Biochemist: An aspartate in a loop of the target faces both chains of this antibody Fv. The target is a type II toxin-antitoxin system HicA family toxin from a Candidatus Woesearchaeota archaeon.

The target sequence is: MKIPRNISGIEVIKVLVKYYGWEVYRRQGSHVTLKKRSEVEILTVPLHFQLDIGTFLAILRKANIEKEDFLKKL

The starting Fv is: VH: EVQLQQSGAELVRPGASVKLSCTASGFTLTNGYVHWVKQRPEQGLEWIGRIYPSDGDTRYAPKFQDKATITADTSSNTAYLQLSSLTSEDTAVYYCTRDYYKGNDYEDYWGQGTTLTVSS VL: DIQMTQTTSSLSASLGDRVTISCRASQDIDEAVNWYQQKPDGTVKLLIYYADDLASGVPSRFSGSGSGTDYSLTISNLEQEDIATYFCQQYYDHPYTFGGGTKLEIK

The predicted pose of the binder on its target:
């Protein structure tokens, strides 16, 4: 399944919150920080219309989410 | 016509700084990333970093963190690469690149390159 | 950093040939690979993205394949205009990195 080149930060946040148990913790300008109760880690998601693909993939790795599973939720 | 136009060749002395430019025409820089790439014959292509011009968000390769500063001016539709404390290792051709969407079509655009020569 | 290795630095082939250029990543990069063409005049063009997707306006004689750590670019029915250097690039994780390039010459 191809990674769409136009995945936005808002779309990523929505999927993380709806399906993977992440919660919005803070917004500072064009970035959103998410936390998950069972995790020490935080995620930072830029509110860009077209996320840099490396950034998108790094968010998924840090969240321990399979790319194919995530893309099905978009 | 969609293109990235880069500034002209530079000949500079060691220890100086230089600022290279990359101007978009036919599209605006505000909705995507501009990347900078260094090319030397012996070292190939190296990704320097990138910027999201509308908010100034940057990311750099670690080896360029203290060498390069990437900026953008959305009013002039131009991205910049500043290189400091120049040495002979900075002699290279520098490219800017930007991806472009039109419907389902995907491609990226490369500027023509700017040759920087650092010579004593 | 993810290292991208193109072990073949130059290739020589005849018009009409099929050539394959290889690229190996130092870790699994989940098909996050571009292939670029750089002409002798320095002009750079994206050929393939996501390992096997053809970029807009690129002839169908170019194709990509691979998964995991091993990727390749195939050029079928070689034409004179294909004289260039070909680079793979990963965008799986920062910093993005390129292979060393494979220079293609036509006999």
């Amino acid at each position: 399944m191809k990674i769409p080149r136009n995945i936005s930060g808002i779309e990523v946040i929505k999927v993380l919150v709806k399906y993977y148990g992440w919660e919005v913790y803070r917004r500072q300008g064009s970035h959103v920080t998410l936390k998950k109760r069972s995790e020490v880690e935080i995620l930072t998601v830029p509110l860009h219309f077209q996320l840099d693909i490396g950034t998108f993939l790094a968010i998924l790795r840090k969240a321990n989410i399979e790319k194919e599973d995530f893309l099905k939720k978009l | 016509e969609v293109q990235l136009q880069q500034s002209g060749a530079e000949l500079v002395r060691p220890g100086a700084s230089v600022k290279l430019s990359c101007t978009a025409s036919g599209f605006t820089l505000t909705n995507g990333y501009v990347h900078w790439v260094k090319q030397r014959p012996e070292q190939g292509l190296e990704w320097i970093g990138r910027i999201y011009p509308s908010d100034g968000d940057t990311r750099y390769a670690p080896k360029f963190q203290d060498k390069a500063t990437i900026t953008a001016d959305t009013s002039s539709n131009t991205a910049y690469l500043q290189l400091s404390s120049l040495t002979s290792e900075d002699t290279a051709v520098y490219y800017c690149t930007r991806d472009y969407y039109k419907g389902n079509d995907y491609e990226d655009y490369w500027g023509q390159g700017t040759t920087l020569t650092v010579s004593s | 950093d993810i290292q991208m290795t193109q072990t073949t630095s130059s290739l020589s082939a005849s018009l009409g040939d099929r050539v394959t250029i290889s690229c190996r990543a130092s870790q699994d990069i989940d098909e996050a690979v571009n292939w670029y063409q750089q002409k002798p005049d320095g002009t750079v063009k994206l050929l393939i993205y996501y390992a096997d997707d053809l970029a807009s306006g690129v002839p169908s004689r170019f194709s990509g394949s691979g998964s995991g750590t091993d990727y390749s670019l195939t050029i079928s029915n070689l034409e004179q205009e294909d004289i260039a250097t070909y680079f793979c690039q990963q965008y799986y994780d920062h910093p993005y990195t390129f292979g060393g390039g494979t220079k293609l010459e036509i006999k």

Structural biologist: That residue is Asp52. Target residues carry no prefix, H: and L: mark the heavy and light chains, and numbering is sequential along each chain. All the structures and outcomes here are model predictions, untested by experiment.

Biochemist: What do H:Y101T in CDR-H3 and L:Y96H in CDR-L3 do?

Structural biologist: Predicted binding is far weaker, so the starting design remains the parent. There, H:Tyr101 rests against Arg5 and Asn6, while L:Tyr96 hydrogen-bonds to Asp52 and the Gly54 backbone. Shorter side chains may not reach these partners, but the candidate gives no reliable complex to inspect.

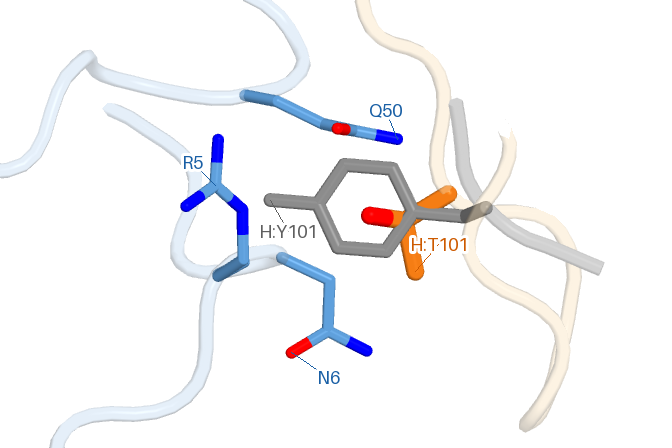
H:Y101T near Arg5, Asn6 and Gln50, with the old side chain gray, the new one orange and target residues blue. Dashes in these pictures mark polar contacts in a single prediction; the text goes by what most predictions agree on, which may be fewer bonds.

Biochemist: What about H:D99N with L:H94F, in the same two loops?

Structural biologist: Computed binding is essentially unchanged, and the parent stays. Neither side chain at H:99 keeps hold of the target. L:Phe94 lies against Gly54 and Thr55 as the histidine does, but cannot hydrogen-bond to Asp52, which suggests that particular bond is dispensable.

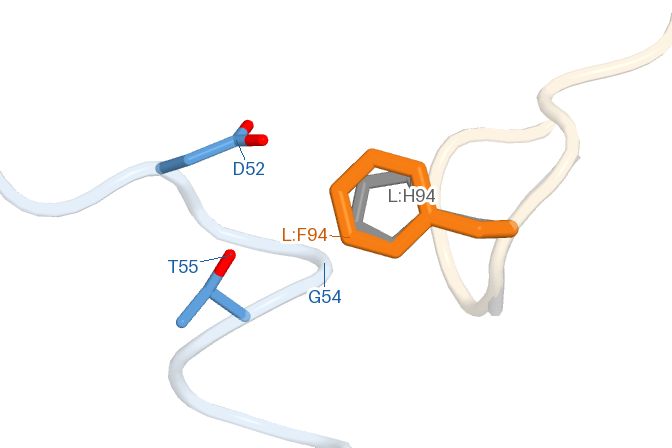
L:H94F beside Asp52, Gly54 and Thr55.

Biochemist: And L:D53I in CDR-L2, together with L:Y96M?

Structural biologist: The calculation strongly disfavors the pair. Isoleucine cannot keep the salt bridge from L:Asp53 to Lys2, and methionine lacks the ring and hydroxyl that L:Tyr96 presents to Asp52 and Gly54. The model cannot place this candidate with confidence, so its new contacts are unknown.

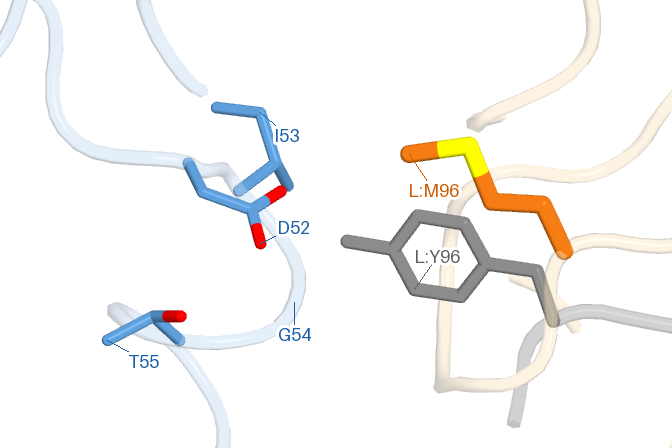
L:Y96M with the target stretch from Asp52 to Thr55.

Biochemist: How does H:Y33R in CDR-H1 fare with L:Y92K in CDR-L3?

Structural biologist: That candidate is predicted to bind more weakly. H:Tyr33 hydrogen-bonds to His48 and nestles against His48, Leu51 and Asp52. Arginine instead forms a salt bridge with Asp52 and bonds to the Gln50 and Leu51 backbone. Its neighbours change partners, losing hydrogen bonds to His31, Phe49 and Thr55 while gaining others. L:Lys92 keeps Leu57 and adds a backbone bond to Gly54, but loses Arg61. The new salt bridge apparently cannot repay the combined disruption.

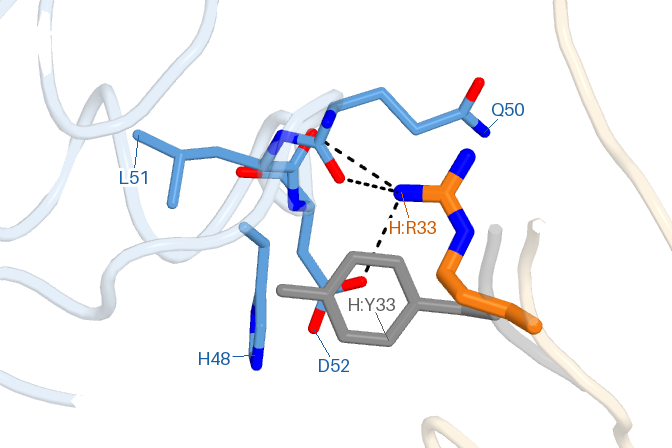
H:Y33R among His48, Gln50, Leu51 and Asp52.

Biochemist: Suppose CDR-L3 takes both L:D93Q and L:Y96F?

Structural biologist: Computed binding goes down sharply. Glutamine removes the charge that pairs L:Asp93 with Arg61, and phenylalanine removes the hydrogen-bonding hydroxyl of L:Tyr96. No dependable bound structure emerges, and either loss could be responsible.

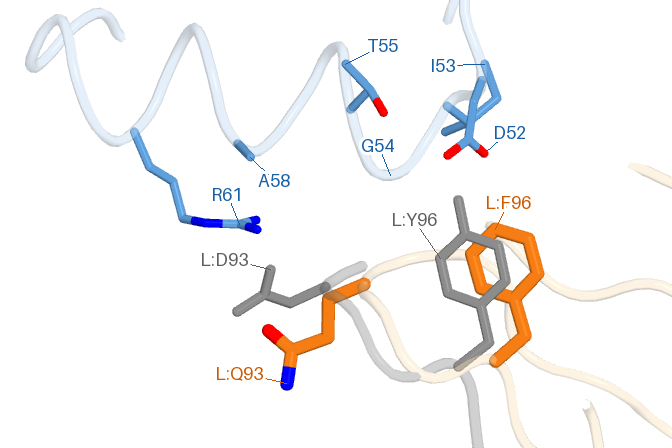
L:Y96F and L:D93Q with Asp52, Gly54, Thr55 and Arg61.

Biochemist: What comes of H:N31T in CDR-H1 plus L:Y50F in CDR-L2?

Structural biologist: Predicted affinity stays about level, so neither is kept. H:Asn31 only brushes Phe49 and Gln50, and threonine just grazes Gln50. L:Phe50 gives up the tyrosine's hydrogen bond to the Ile3 backbone, but still covers Ile3 and Arg5, reaches Ile53 and makes a backbone hydrogen bond with Lys2. These changes may offset each other.

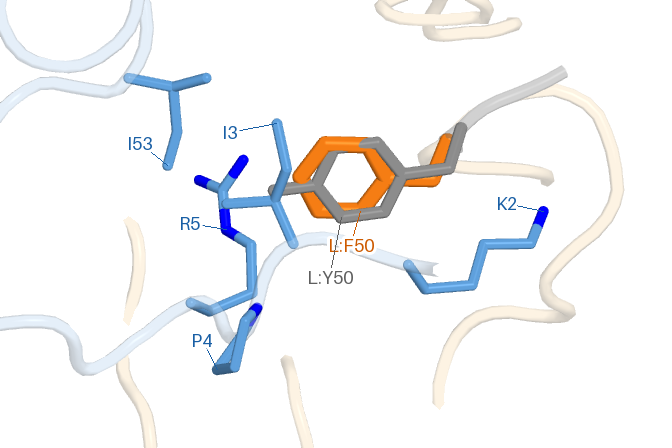
L:Y50F near Lys2, Ile3, Arg5 and Ile53.

Biochemist: And L:Y50L paired with L:Y96N?

Structural biologist: Together they are expected to reduce affinity. L:Leu50 retains only the packing against Ile3, and L:Asn96 no longer holds Asp52 or Gly54. H:Tyr33 also loses its bond to the Asp52 backbone, and L:Asp93 its packing against Arg61. Every candidate replacing L:Tyr96 is disfavored, which points to that tyrosine, although it never changes alone.

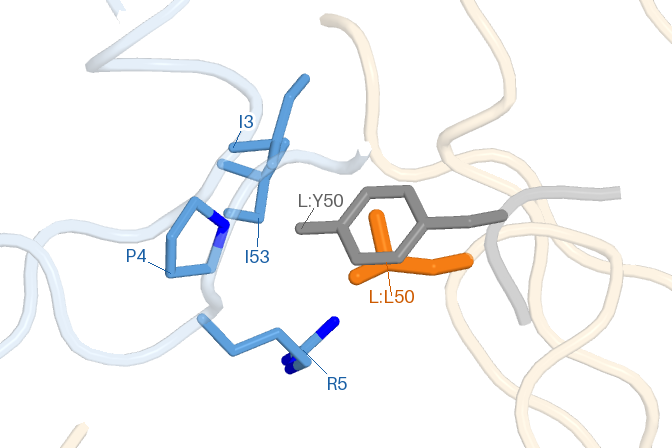
L:Y50L near Ile3, Pro4, Arg5 and Ile53.

Biochemist: What does H:K102Q in CDR-H3 do by itself?

Structural biologist: It is favored by the calculation, and this candidate becomes the parent. Neither lysine nor glutamine has a lasting target contact, so contacts do not explain the gain. Removing a positive charge might ease longer-range repulsion from the target's basic residues.

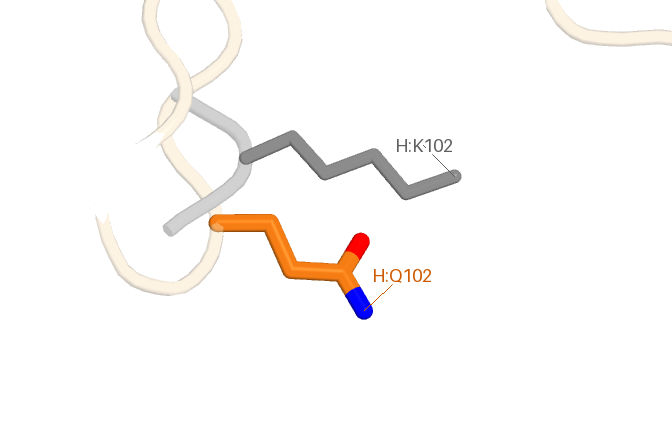
H:K102Q, with no target residue close enough to draw.

Biochemist: On that parent, what about L:A32V in CDR-L1 with L:H94Y?

Structural biologist: Predicted binding is much stronger, and both substitutions carry forward. L:Tyr94 keeps a hydrogen bond to Asp52, stays against Gly54 and now hydrogen-bonds to Thr55. L:Val32 edges up to Ile3, Ile53 and Leu57, a hydrophobic patch that alanine does not engage. L:Tyr92 also gains a backbone hydrogen bond with Arg61. Both the hydroxyl and the added nonpolar bulk plausibly help, but their shares cannot be separated.

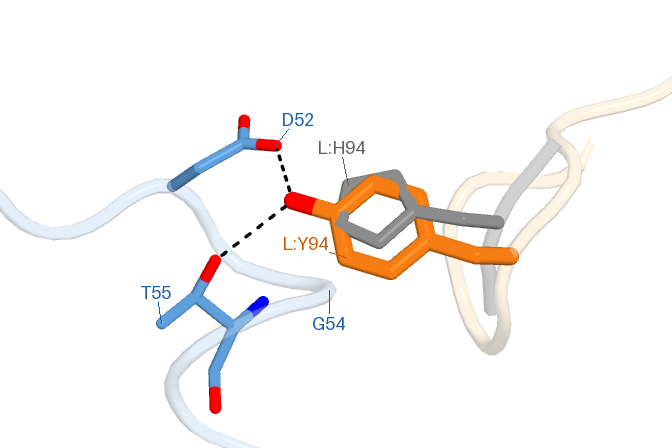
L:H94Y beside Asp52, Gly54 and Thr55.

Biochemist: Staying in CDR-L1, how does L:D30G turn out?

Structural biologist: Computed binding goes down, so the aspartate stays. It forms a salt bridge with Lys67, though it also lies near the like-charged Glu68. Glycine offers only a backbone hydrogen bond to Lys67 and may loosen the loop. The bridge seems worth more than relief from that repulsion.

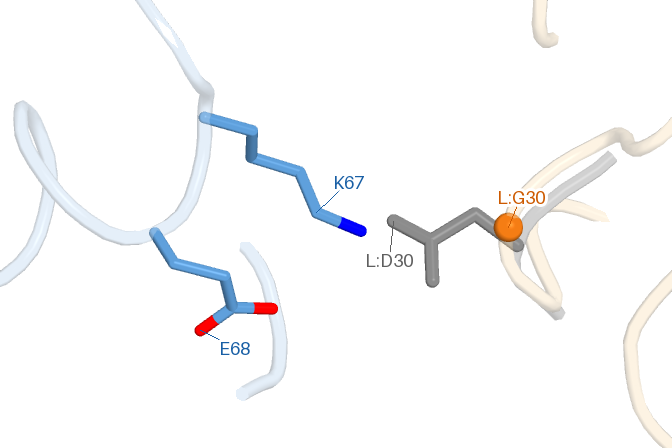
L:D30G next to Lys67 and Glu68.

Biochemist: What if CDR-L2 takes L:Y50A and L:A55E?

Structural biologist: This candidate is predicted to bind more tightly and is the new parent. L:Ala50 gives up the ring's packing against Lys2 and Ile3 and the bond to the Ile3 backbone, making just a backbone hydrogen bond with Lys2. L:Glu55 forms a salt bridge with Arg5, where alanine has no steady partner. Meanwhile L:Val32 settles against Leu57, and H:Tyr101 leaves Arg5. The charge pair is a plausible cause, but neither substitution appears alone.

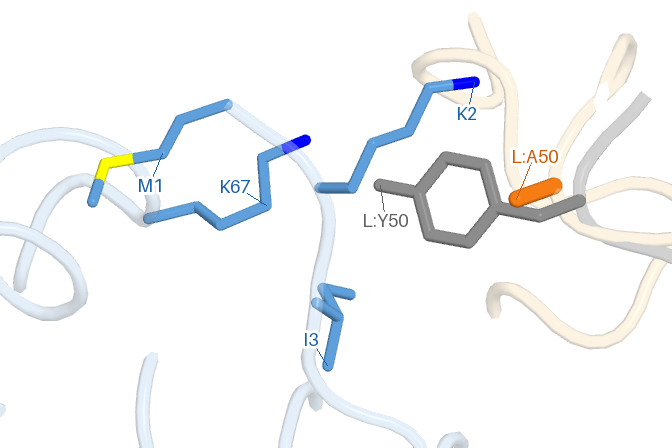
L:Y50A with Met1, Lys2, Ile3 and Lys67.

Biochemist: How about H:R50V in CDR-H2 and L:Y91K in CDR-L3?

Structural biologist: They are expected to reduce affinity greatly. Valine loses both the salt bridge from H:Arg50 to Asp52 and its hydrogen bond to Thr55. L:Tyr91 leans on Ile53, whereas lysine merely skims Ile53, Gly54 and Leu57, probably poor company for a charge. The bridge from L:Glu55 to Arg5 also disappears, though H:Tyr101 regains Arg5 and L:Val32 reaches Ile53.

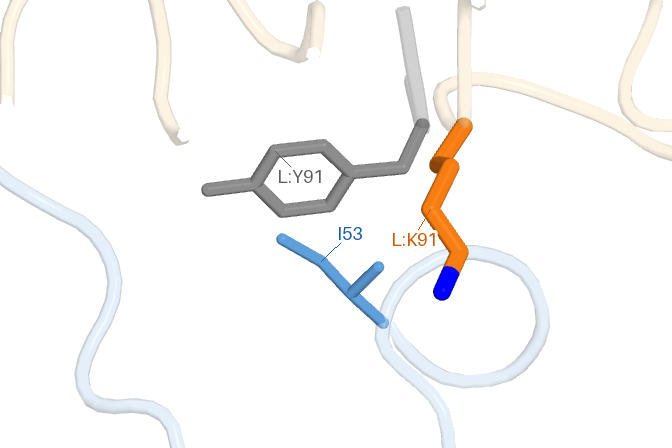
L:Y91K beside Ile53.

Biochemist: And H:D57L in CDR-H2 with L:Y91F?

Structural biologist: Predicted binding is far weaker than the parent's. H:Asp57 hydrogen-bonds to His31 and lies against His31 and His48, a polar role leucine cannot fill. L:Phe91 could in principle still cover Ile53, so I suspect the lost aspartate, but there is no trustworthy model of this complex to check.

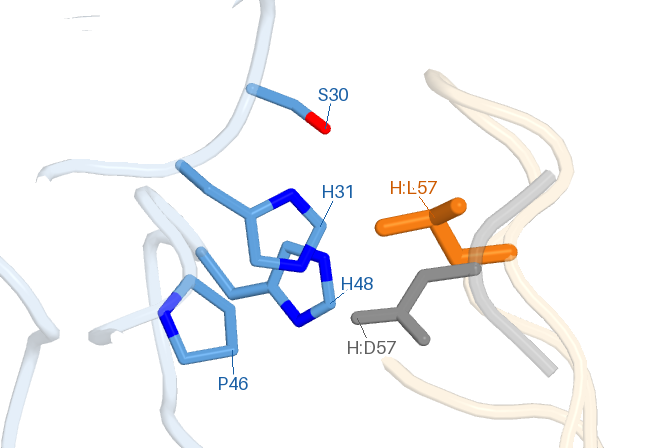
H:D57L near Ser30, His31, Pro46 and His48.

Biochemist: What follows from H:H35Y in CDR-H1 and H:D55S in CDR-H2?

Structural biologist: The pair is heavily disfavored by the calculation. H:Asp55 hydrogen-bonds to Ser30 and His48, which the shorter serine hardly reaches. Both histidine and tyrosine at H:35 sit at the fringe of Asp52. Packing is also lost between H:Asp57 and His31, and between L:Tyr94 and Gly54. The missing carboxylate may be responsible, or the larger ring may crowd its neighbours.

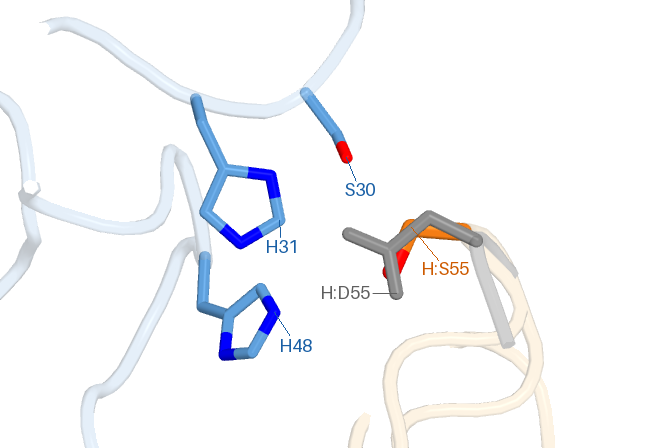
H:D55S with Ser30, His31 and His48.

Biochemist: What does H:N31L do alone?

Structural biologist: Computed binding hardly moves, and the parent stands. Asparagine and leucine both rest against Phe49, so a more hydrophobic side chain seems to add little here.

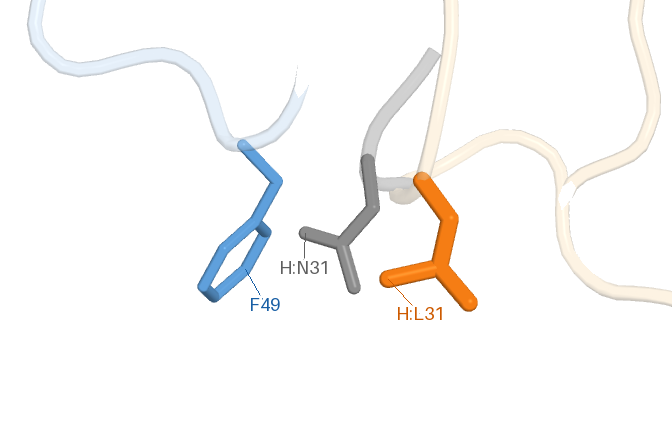
H:N31L beside Phe49.

Biochemist: Which design comes out best overall?

Structural biologist: The one carrying H:K102Q, L:A32V, L:Y50A, L:A55E and L:H94Y. It is predicted to bind far more tightly than the start, with a confidently modelled interface.

Its sequence is: VH: EVQLQQSGAELVRPGASVKLSCTASGFTLTNGYVHWVKQRPEQGLEWIGRIYPSDGDTRYAPKFQDKATITADTSSNTAYLQLSSLTSEDTAVYYCTRDYYQGNDYEDYWGQGTTLTVSS VL: DIQMTQTTSSLSASLGDRVTISCRASQDIDEVVNWYQQKPDGTVKLLIYAADDLESGVPSRFSGSGSGTDYSLTISNLEQEDIATYFCQQYYDYPYTFGGGTKLEIK

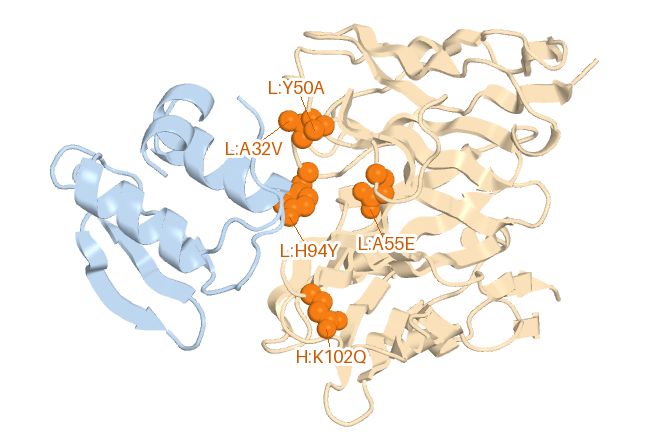
The whole final complex, with the target pale blue, the binder pale orange and side chains that differ from the start as orange spheres.

Biochemist: So what does this target want from a binder?

Structural biologist: The predictions favor surrounding Asp52 with a positive charge from H:Arg50 and hydroxyls from L:Tyr94 and L:Tyr96. They favor aromatic rings at H:Tyr33 against His48, L:Tyr91 against Ile53 and L:Tyr92 against Leu57, with the small hydrophobic L:Val32 alongside. Acidic side chains suit the rest: H:Asp55 and H:Asp57 for Ser30, His31 and His48, and L:Asp30, L:Glu55 and L:Asp93 for Lys67, Arg5 and Arg61 respectively.

H:31 tolerates change, L:50 can be small when L:Glu55 is present, and glutamine is preferred to lysine at H:102. Much of the evidence comes from paired substitutions, but the calculations argue against replacing L:Tyr96 or H:Arg50, stripping away those carboxylates, or putting positive charges where the aromatic rings meet the target.